The target is a helix-turn-helix domain-containing protein from Treponema, and the sequence used here may be just one domain of it. Its binding site combines hydrophobic and polar residues from helices, adjoining loops and the C-terminal end.

Target sequence: MLTQNDKLDNSSIHDVELLSRSEACKFLHVSQSMLDTHLKIPKVRIGHKVLYTKKALLIFLEEAQSNE

The starting design is a helical minibinder of 86 residues: SVPALEAILAPIYFYVFRVIGLFKRGLVSLDVVKRALREVERFERIVRRAKARAESERDIEALSDFLNTIDYLKSLLREVIRKAEQ

Computed backbone of the complex, before any changes:
Amino acid sequence: MLTQNDKLDNSSIHDVELLSRSEACKFLHVSQSMLDTHLKIPKVRIGHKVLYTKKALLIFLEEAQSNE
Amino acid sequence: SVPALEAILAPIYFYVFRVIGLFKRGLVSLDVVKRALREVERFERIVRRAKARAESERDIEALSDFLNTIDYLKSLLREVIRKAEQ
């Protein structure tokens, strides 16, 4: 029997969608320096590459609009 | 300086999203959104003056990147205003 947790697992496709630093900058419309220094978004490191999940970027935007 | 202007742009970026979020929830008036646009435009003029005085290619490029961010923020605020007055 499928539960709501199974739907949440399927909806976490954004956890596996990875953007480069440059792609994250384009998504947020900021410079790399601003992204790295001022926005403080969780990173994923794979080897020498720094990546961002799309989920982390979307959470950032949601929190920026709804922060109390 | 370029780092100083970036340190000011970052809270402006957060402020714009905050104002838009509050407006969408009916917690602030359209006048607050319009004031936010004027504040972003004031900062834009400061960055444009800094770019006009910049002598290094690195500084010119960084200031251009800031202006691209500012253009985006202005577009968000203007779209909110346009829809609200439609």
């Amino acid at each position: 029997m499928l539960t709501q947790n199974d739907k949440l697992d399927n909806s976490s496709i954004h956890d596996v969608e990875l953007l480069s630093r440059s792609e994250a900058c384009k998504f947020l419309h900021v410079s790399q320096s601003m992204l790295d220094t001022h926005l403080k978004i969780p990173k994923v490191r794979i080897g020498h590459k720094v990546l961002y999940t799309k989920k982390a970027l979307l959470i950032f935007l949601e929190e920026a609009q709804s922060n109390e | 300086s370029v780092p100083a202007l970036e340190a000011i742009l970052a809270p402006i970026y957060f402020y714009v999203f905050r104002v838009i979020g509050l407006f969408k929830r009916g917690l602030v008036s359209l006048d607050v959104v319009k004031r936010a646009l004027r504040e972003v435009e004031r900062f834009e003029r400061i960055v444009r003056r800094a770019k006009a005085r910049a002598e290094s290619e690195r500084d010119i490029e960084a200031l251009s990147d800031f202006l691209n961010t500012i253009d985006y923020l202005k577009s968000l605020l203007r779209e909110v205003i346009r829809k609200a007055e439609q």

All structures here are computed rather than measured, so every effect on binding is a prediction. At the start, the binder's first helix runs from target Ser33, Met34 and His38, across Phe60, to Gln65 and Asn67, while its third helix meets target His29. Each variant is compared with the parent sequence, meaning the best design up to that point.

## R18K and T69D

Flag on R18K with T69D: a possible large loss of affinity. In the parent, binder Arg18 lies against target Asn67, and binder Thr69, in the third helix, hydrogen-bonds to the backbone of target His29. The variant has no reliable bound model. Lysine keeps the charge but lacks arginine's flat guanidinium group, and aspartate cannot donate a hydrogen bond as threonine can. Either change could be responsible.

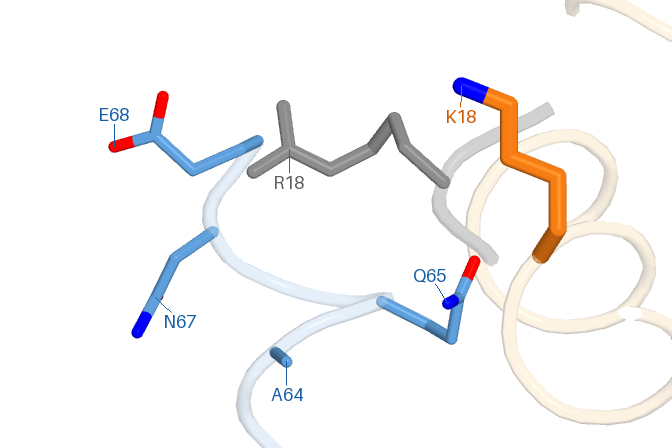
R18K near target Ala64, Gln65, Asn67 and Glu68, with the old side chain in gray, the new one in orange and target residues in blue. Throughout, dashed lines are the polar contacts of just the one model drawn; only those that persist from model to model count as bonds in the text.

## R18P and Y72E

Applied to this binder, R18P with Y72E is predicted to be highly detrimental to binding. Binder Arg18 and Tyr72 rest against target Asn67 and His29, respectively, and without them the placement on the target becomes uncertain. Proline may distort the first helix, while glutamate removes an aromatic surface from the third. This variant cannot separate the effects.

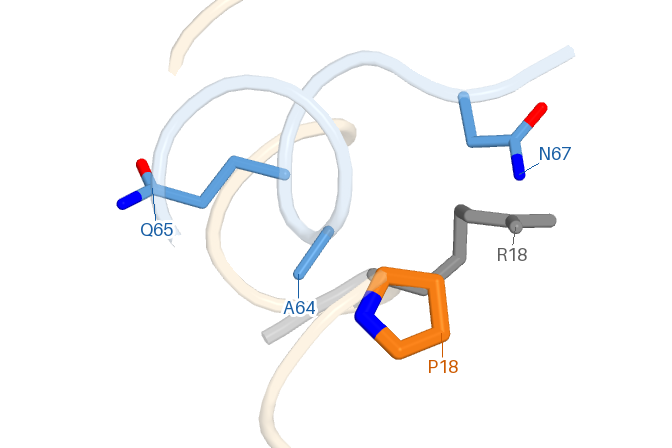
R18P near target Ala64, Gln65 and Asn67, with the variant laid onto the parent's pose.

## G21H

For binding to the target, G21H is expected to be very harmful. Binder Gly21, in the first helix, only grazes target Gln65. Histidine hydrogen-bonds to that residue's backbone and presses against Gln65 and Ser66, while binder Glu6 loses its hydrogen bond to target His38. The added contacts do not explain the decline, though a bulky ring here may shift how the helix sits.

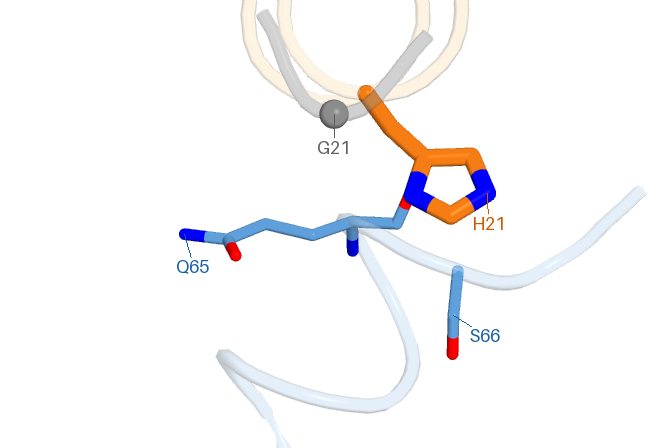
G21H beside target Gln65 and Ser66.

## L9Y

Built from the parent sequence, the L9Y variant is predicted to be a far weaker binder. Binder Leu9, in the first helix, makes a hydrophobic contact with target Met34. With tyrosine there, no dependable arrangement of the complex emerges. The longer, rigid ring and its polar hydroxyl may fit poorly in the space leucine occupies.

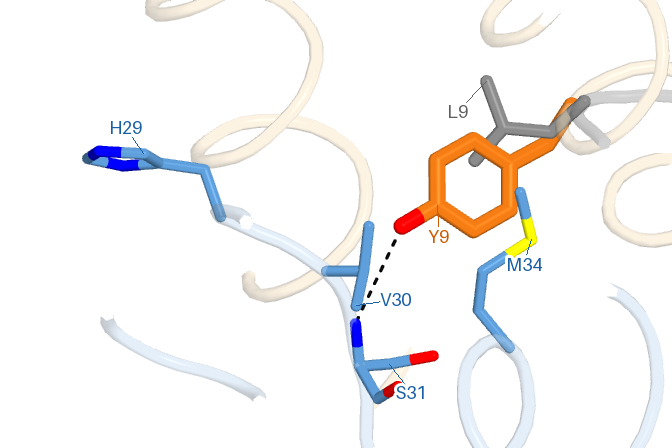
L9Y near target His29, Val30, Ser31 and Met34.

## L9I

In the model, L9I hurts binding. Where binder Leu9 sits firmly against target Met34, isoleucine only brushes it, and the hydrogen bond from binder Glu6 to target His38 disappears. Isoleucine is the same size as leucine but branches closer to the backbone. Together with L9Y, this suggests that the position depends on shape as well as hydrophobicity.

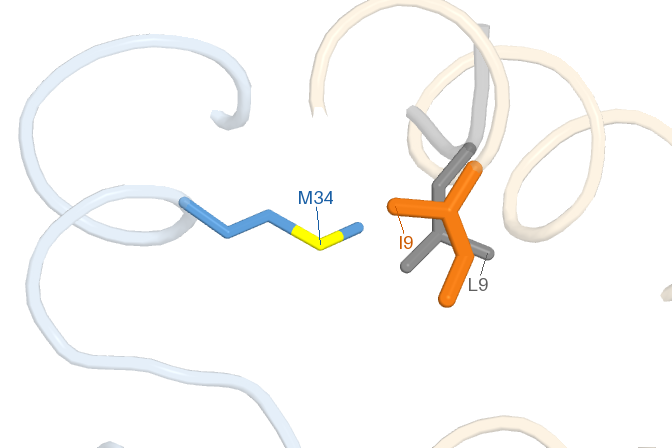
L9I beside target Met34.

## F17S

If the binder takes on F17S, its engagement with the target is expected to be severely impaired. Binder Phe17, in the first helix, covers target Leu61, Ala64 and Gln65. Serine stays in contact with Ala64 and Gln65 but cannot reach Leu61, and binder Tyr13 loses contact with target Phe60. A small polar residue probably leaves this largely hydrophobic patch underfilled.

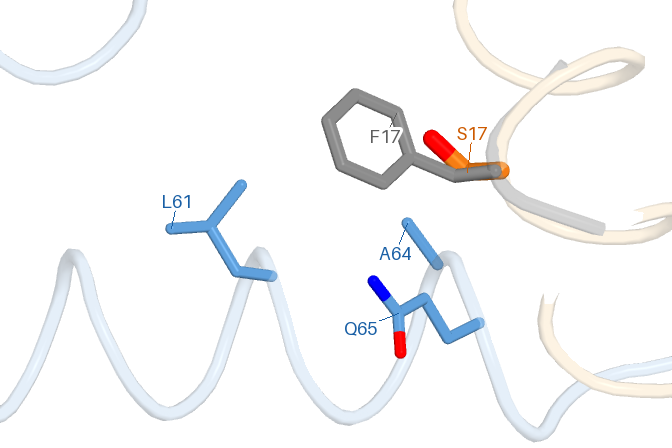
F17S near target Leu61, Ala64 and Gln65.

## A10L

Flag on A10L: affinity is predicted to fall sharply. Alanine and leucine at binder position 10 both touch target His38. With leucine, however, binder Glu6, one turn away, loses its packing against target Ser33 and His38 and its hydrogen bond to His38. Binder Thr69 gains packing against target His29, which does not compensate. The larger side chain may crowd this end of the first helix away from the target.

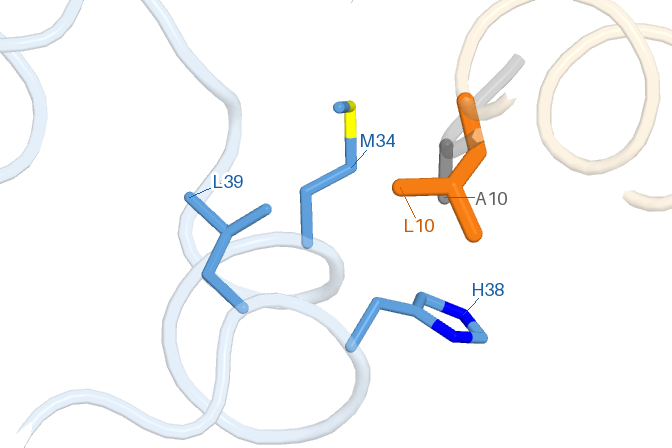
A10L near target Met34, His38 and Leu39.

## Y13L

In this binder, Y13L is predicted to be strongly detrimental to binding. Binder Tyr13 nestles against target Val30, Met34 and Phe60 and hydrogen-bonds to the backbone of Leu28. Leucine makes only glancing contact with target Val30 and Leu39, although binder Ala10 now reaches Met34. Tyrosine probably suits this spot because its ring fills a hydrophobic pocket while its hydroxyl finds a polar partner.

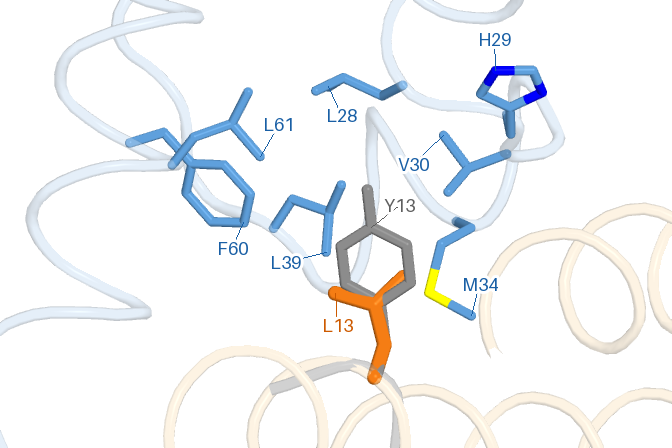
Y13L among target Leu28, His29, Val30, Met34, Leu39, Phe60 and Leu61.

## Y72E

On its own, Y72E is computed to be very harmful to binding. Binder Tyr72 lies against target His29, and glutamate in its place leaves the complex without a trustworthy model. A flexible, charged side chain is probably a poor replacement for a ring against histidine. This substitution could account for the earlier result with R18P, so the effect of that proline remains unknown.

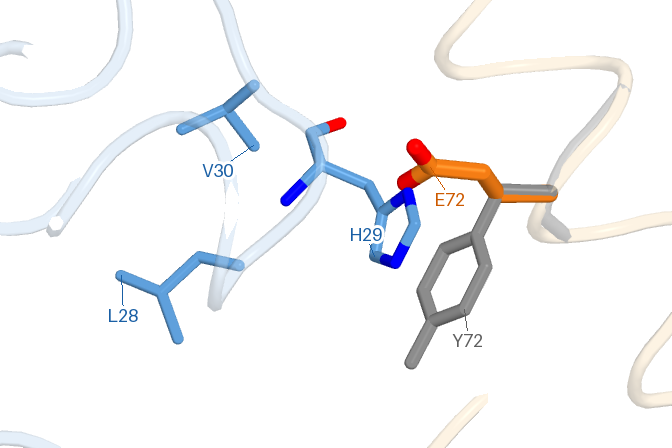
Y72E near target Leu28, His29 and Val30, with the variant laid onto the parent's pose.

## A62P

The A62P variant is predicted to bind about as well as the parent sequence. Neither alanine nor proline at this position in the binder's third helix makes lasting contact with the target. Elsewhere, binder Arg18 picks up a contact with target Glu68, with no evident benefit. The substitution is not carried forward.

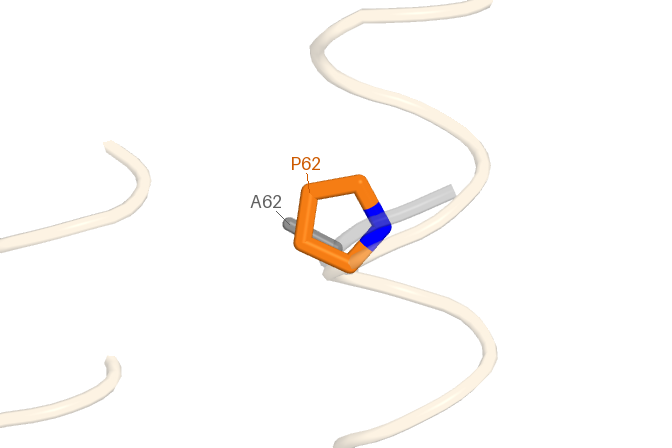
A62P, with no target residue close enough to be drawn.

## A7H

By prediction, A7H neither helps nor hurts binding. Binder Ala7, in the first helix, only skims target His38, whereas histidine settles against it. The position seems to lie at the rim, where a larger residue fits but adds little. The starting design remains the parent sequence.

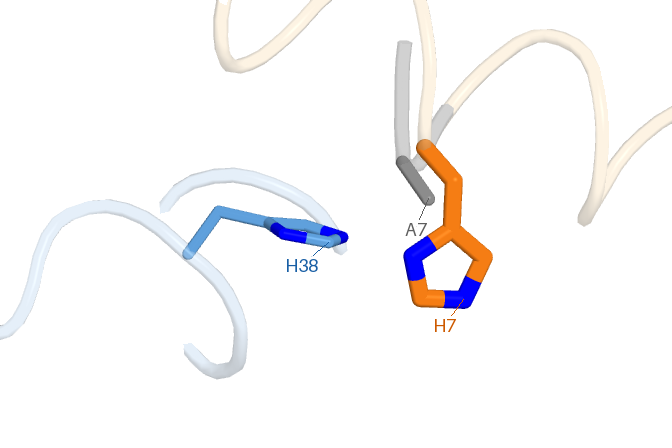
A7H beside target His38.

## F17S and T69L

With F17S and T69L together, the binder's engagement with the target is expected to be badly impaired. Serine removes the binder ring that covers target Leu61, Ala64 and Gln65, and leucine removes the hydroxyl available to the backbone of target His29. No convincing bound arrangement results. F17S is already very damaging alone, so this says little about Thr69.

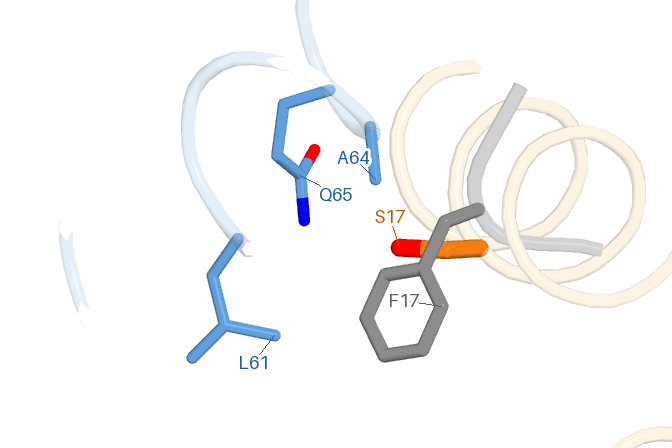
F17S near target Leu61, Ala64 and Gln65, in the variant that also carries T69L.

## L22K

Flag on L22K: a possible gain in affinity. Binder Leu22, in the first helix, has only a faint contact with target Gln65. Lysine instead lies against Glu68, the target's last residue, and binder Arg25 gains a contact with target Ser66. A long, positively charged side chain plausibly complements this acidic terminus. The variant becomes the parent sequence.

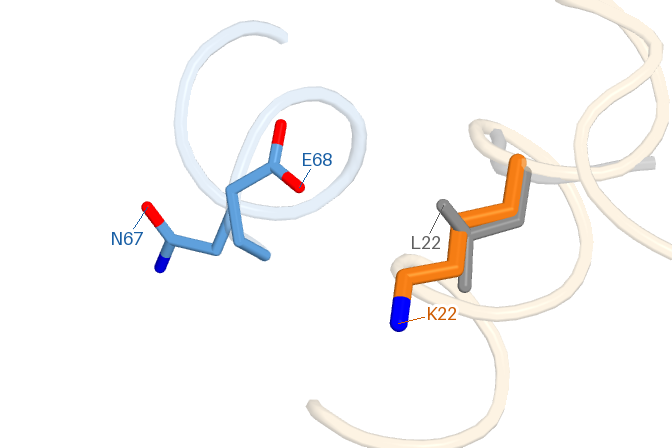
L22K near target Asn67 and Glu68.

## D65P

Applied to the new parent, D65P is predicted to benefit binding. Binder Asp65, in the third helix, is only just within reach of target Ser31, while proline sits against it. Removing a charge at the interface edge may help, as may a change in local backbone shape, though proline in a helix is usually a risk. D65P joins L22K in the parent sequence.

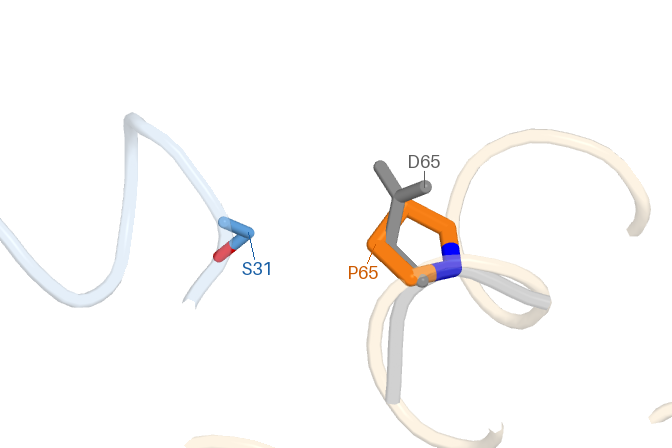
D65P beside target Ser31.

## P11K and F17L

For binding to the target, P11K with F17L is modelled as beneficial. Binder position 11 makes no consistent target contact as proline or lysine. Binder Leu17 keeps phenylalanine's contacts with target Ala64 and Gln65 but gives up Leu61. Binder Glu6 also loses hydrogen bonds to target Ser31 and the Met34 backbone, and binder Pro65 no longer rests on Ser31.

The contacts do not explain the gain. Removing proline may steady the first helix, and leucine retains hydrophobic bulk that serine lacks, but neither substitution can be credited alone. Both enter the parent sequence.

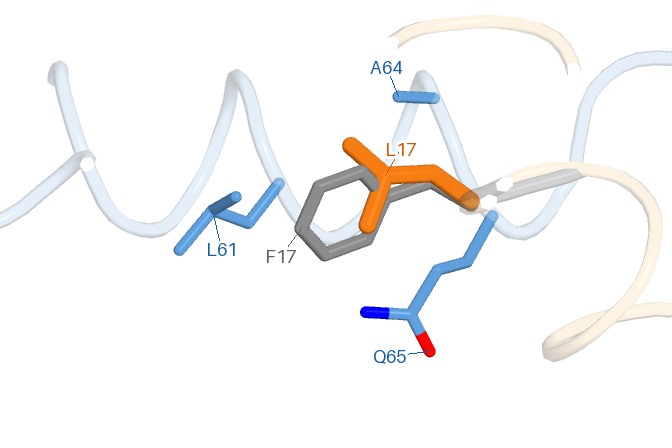
F17L near target Leu61, Ala64 and Gln65, in the variant that also carries P11K.

## E6L

Built on this parent, the E6L variant is predicted to be neither stronger nor weaker. Binder Glu6 hydrogen-bonds to target Ser33 and His38 and packs against them and Met34. Leucine keeps the packing without the hydrogen bonds. Covering this surface may therefore be what matters, and the loss of the His38 hydrogen bond is unlikely to explain the earlier declines by itself. The parent keeps Glu6.

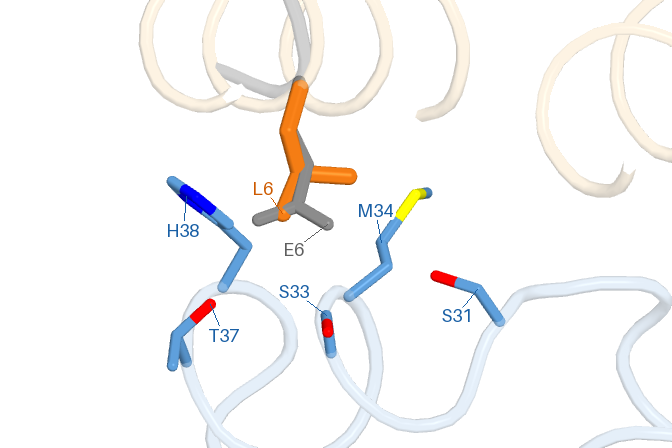
E6L near target Ser31, Ser33, Met34, Thr37 and His38.

## K24S

K24S makes no appreciable difference to computed binding. Binder Lys24, in the first helix, only grazes target Gln65, and serine has no persistent target contact. The lysine apparently contributes little to the interface, and the parent sequence is unchanged.

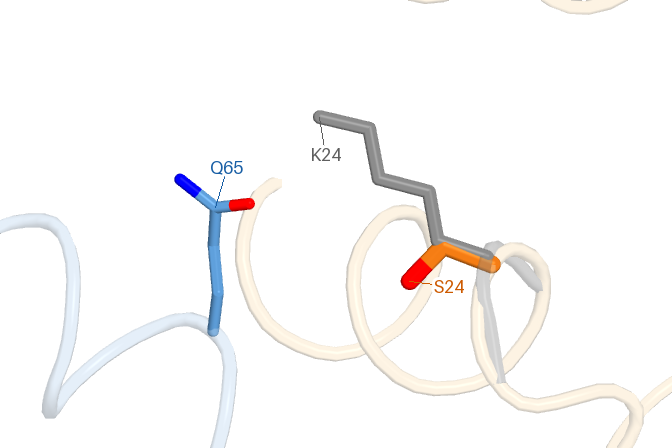
K24S near target Gln65.

## Y13I and K22F

If the binder takes on Y13I and K22F, its hold on the target is expected to weaken greatly. In the parent, binder Tyr13 fills the pocket at target Val30, Met34 and Phe60 and hydrogen-bonds to the Leu28 backbone. Binder Lys22 rests against target Glu68 and hydrogen-bonds to its backbone. The variant cannot be placed reliably on the target. Isoleucine lacks the ring and hydroxyl, echoing Y13L, and phenylalanine lacks the charge, but their separate costs are unresolved.

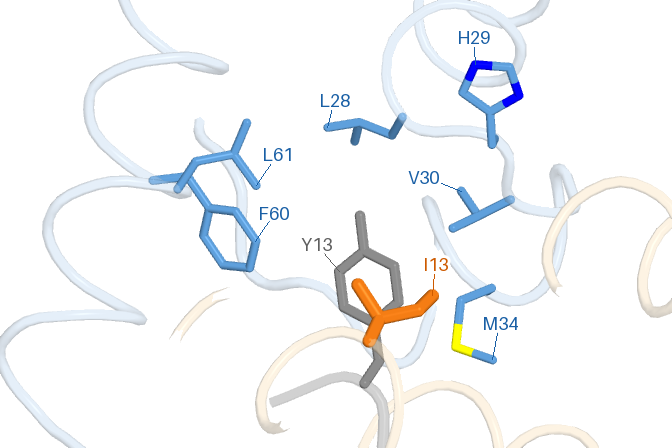
Y13I among target Leu28, His29, Val30, Met34, Phe60 and Leu61, in the variant that also carries K22F.

## The resulting design

The best design overall carries P11K, F17L, L22K and D65P: SVPALEAILAKIYFYVLRVIGKFKRGLVSLDVVKRALREVERFERIVRRAKARAESERDIEALSPFLNTIDYLKSLLREVIRKAEQ

It is predicted to bind far better than the starting design, and its interface is modelled with confidence. At the target's C-terminal end, binder Arg18 and Lys22 both meet Glu68, and binder Arg25 hydrogen-bonds to the backbone of Gln65 and Ser66.

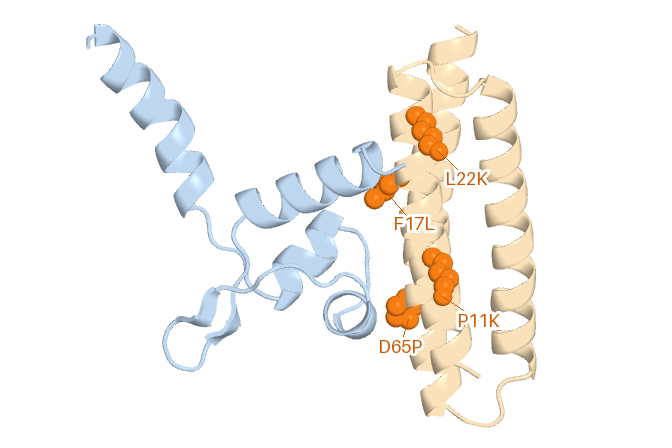
The whole final complex, with the target in pale blue, the binder in pale orange and side chains that differ from the start as orange spheres.

## What the target wants from a binder

The predictions favor a first helix anchored by Tyr13, with its ring against target Val30, Met34 and Phe60 and its hydroxyl toward the Leu28 backbone. Around it they favor leucine at binder position 9 against target Met34, a small residue at position 10 against His38, and hydrophobic bulk at position 17 over Ala64 and Gln65. Binder Phe14 contacts target Leu39 and Phe60 but is untested. Position 6 accepts glutamate or leucine.

Near the target's C-terminus, the models prefer lysine at binder position 22 and glycine at 21. In the third helix they favor Tyr72 against target His29, and proline over aspartate at position 65. Arg18 and Thr69 are sensible to retain, though neither is tested alone, and Lys11 is supported only alongside Leu17.

The predictions argue against bulky residues at binder positions 10 and 21, tyrosine or isoleucine at 9, aliphatic replacements for Tyr13, serine at 17 and glutamate at 72. The substitutions tried at positions 7, 24 and 62 make little predicted difference.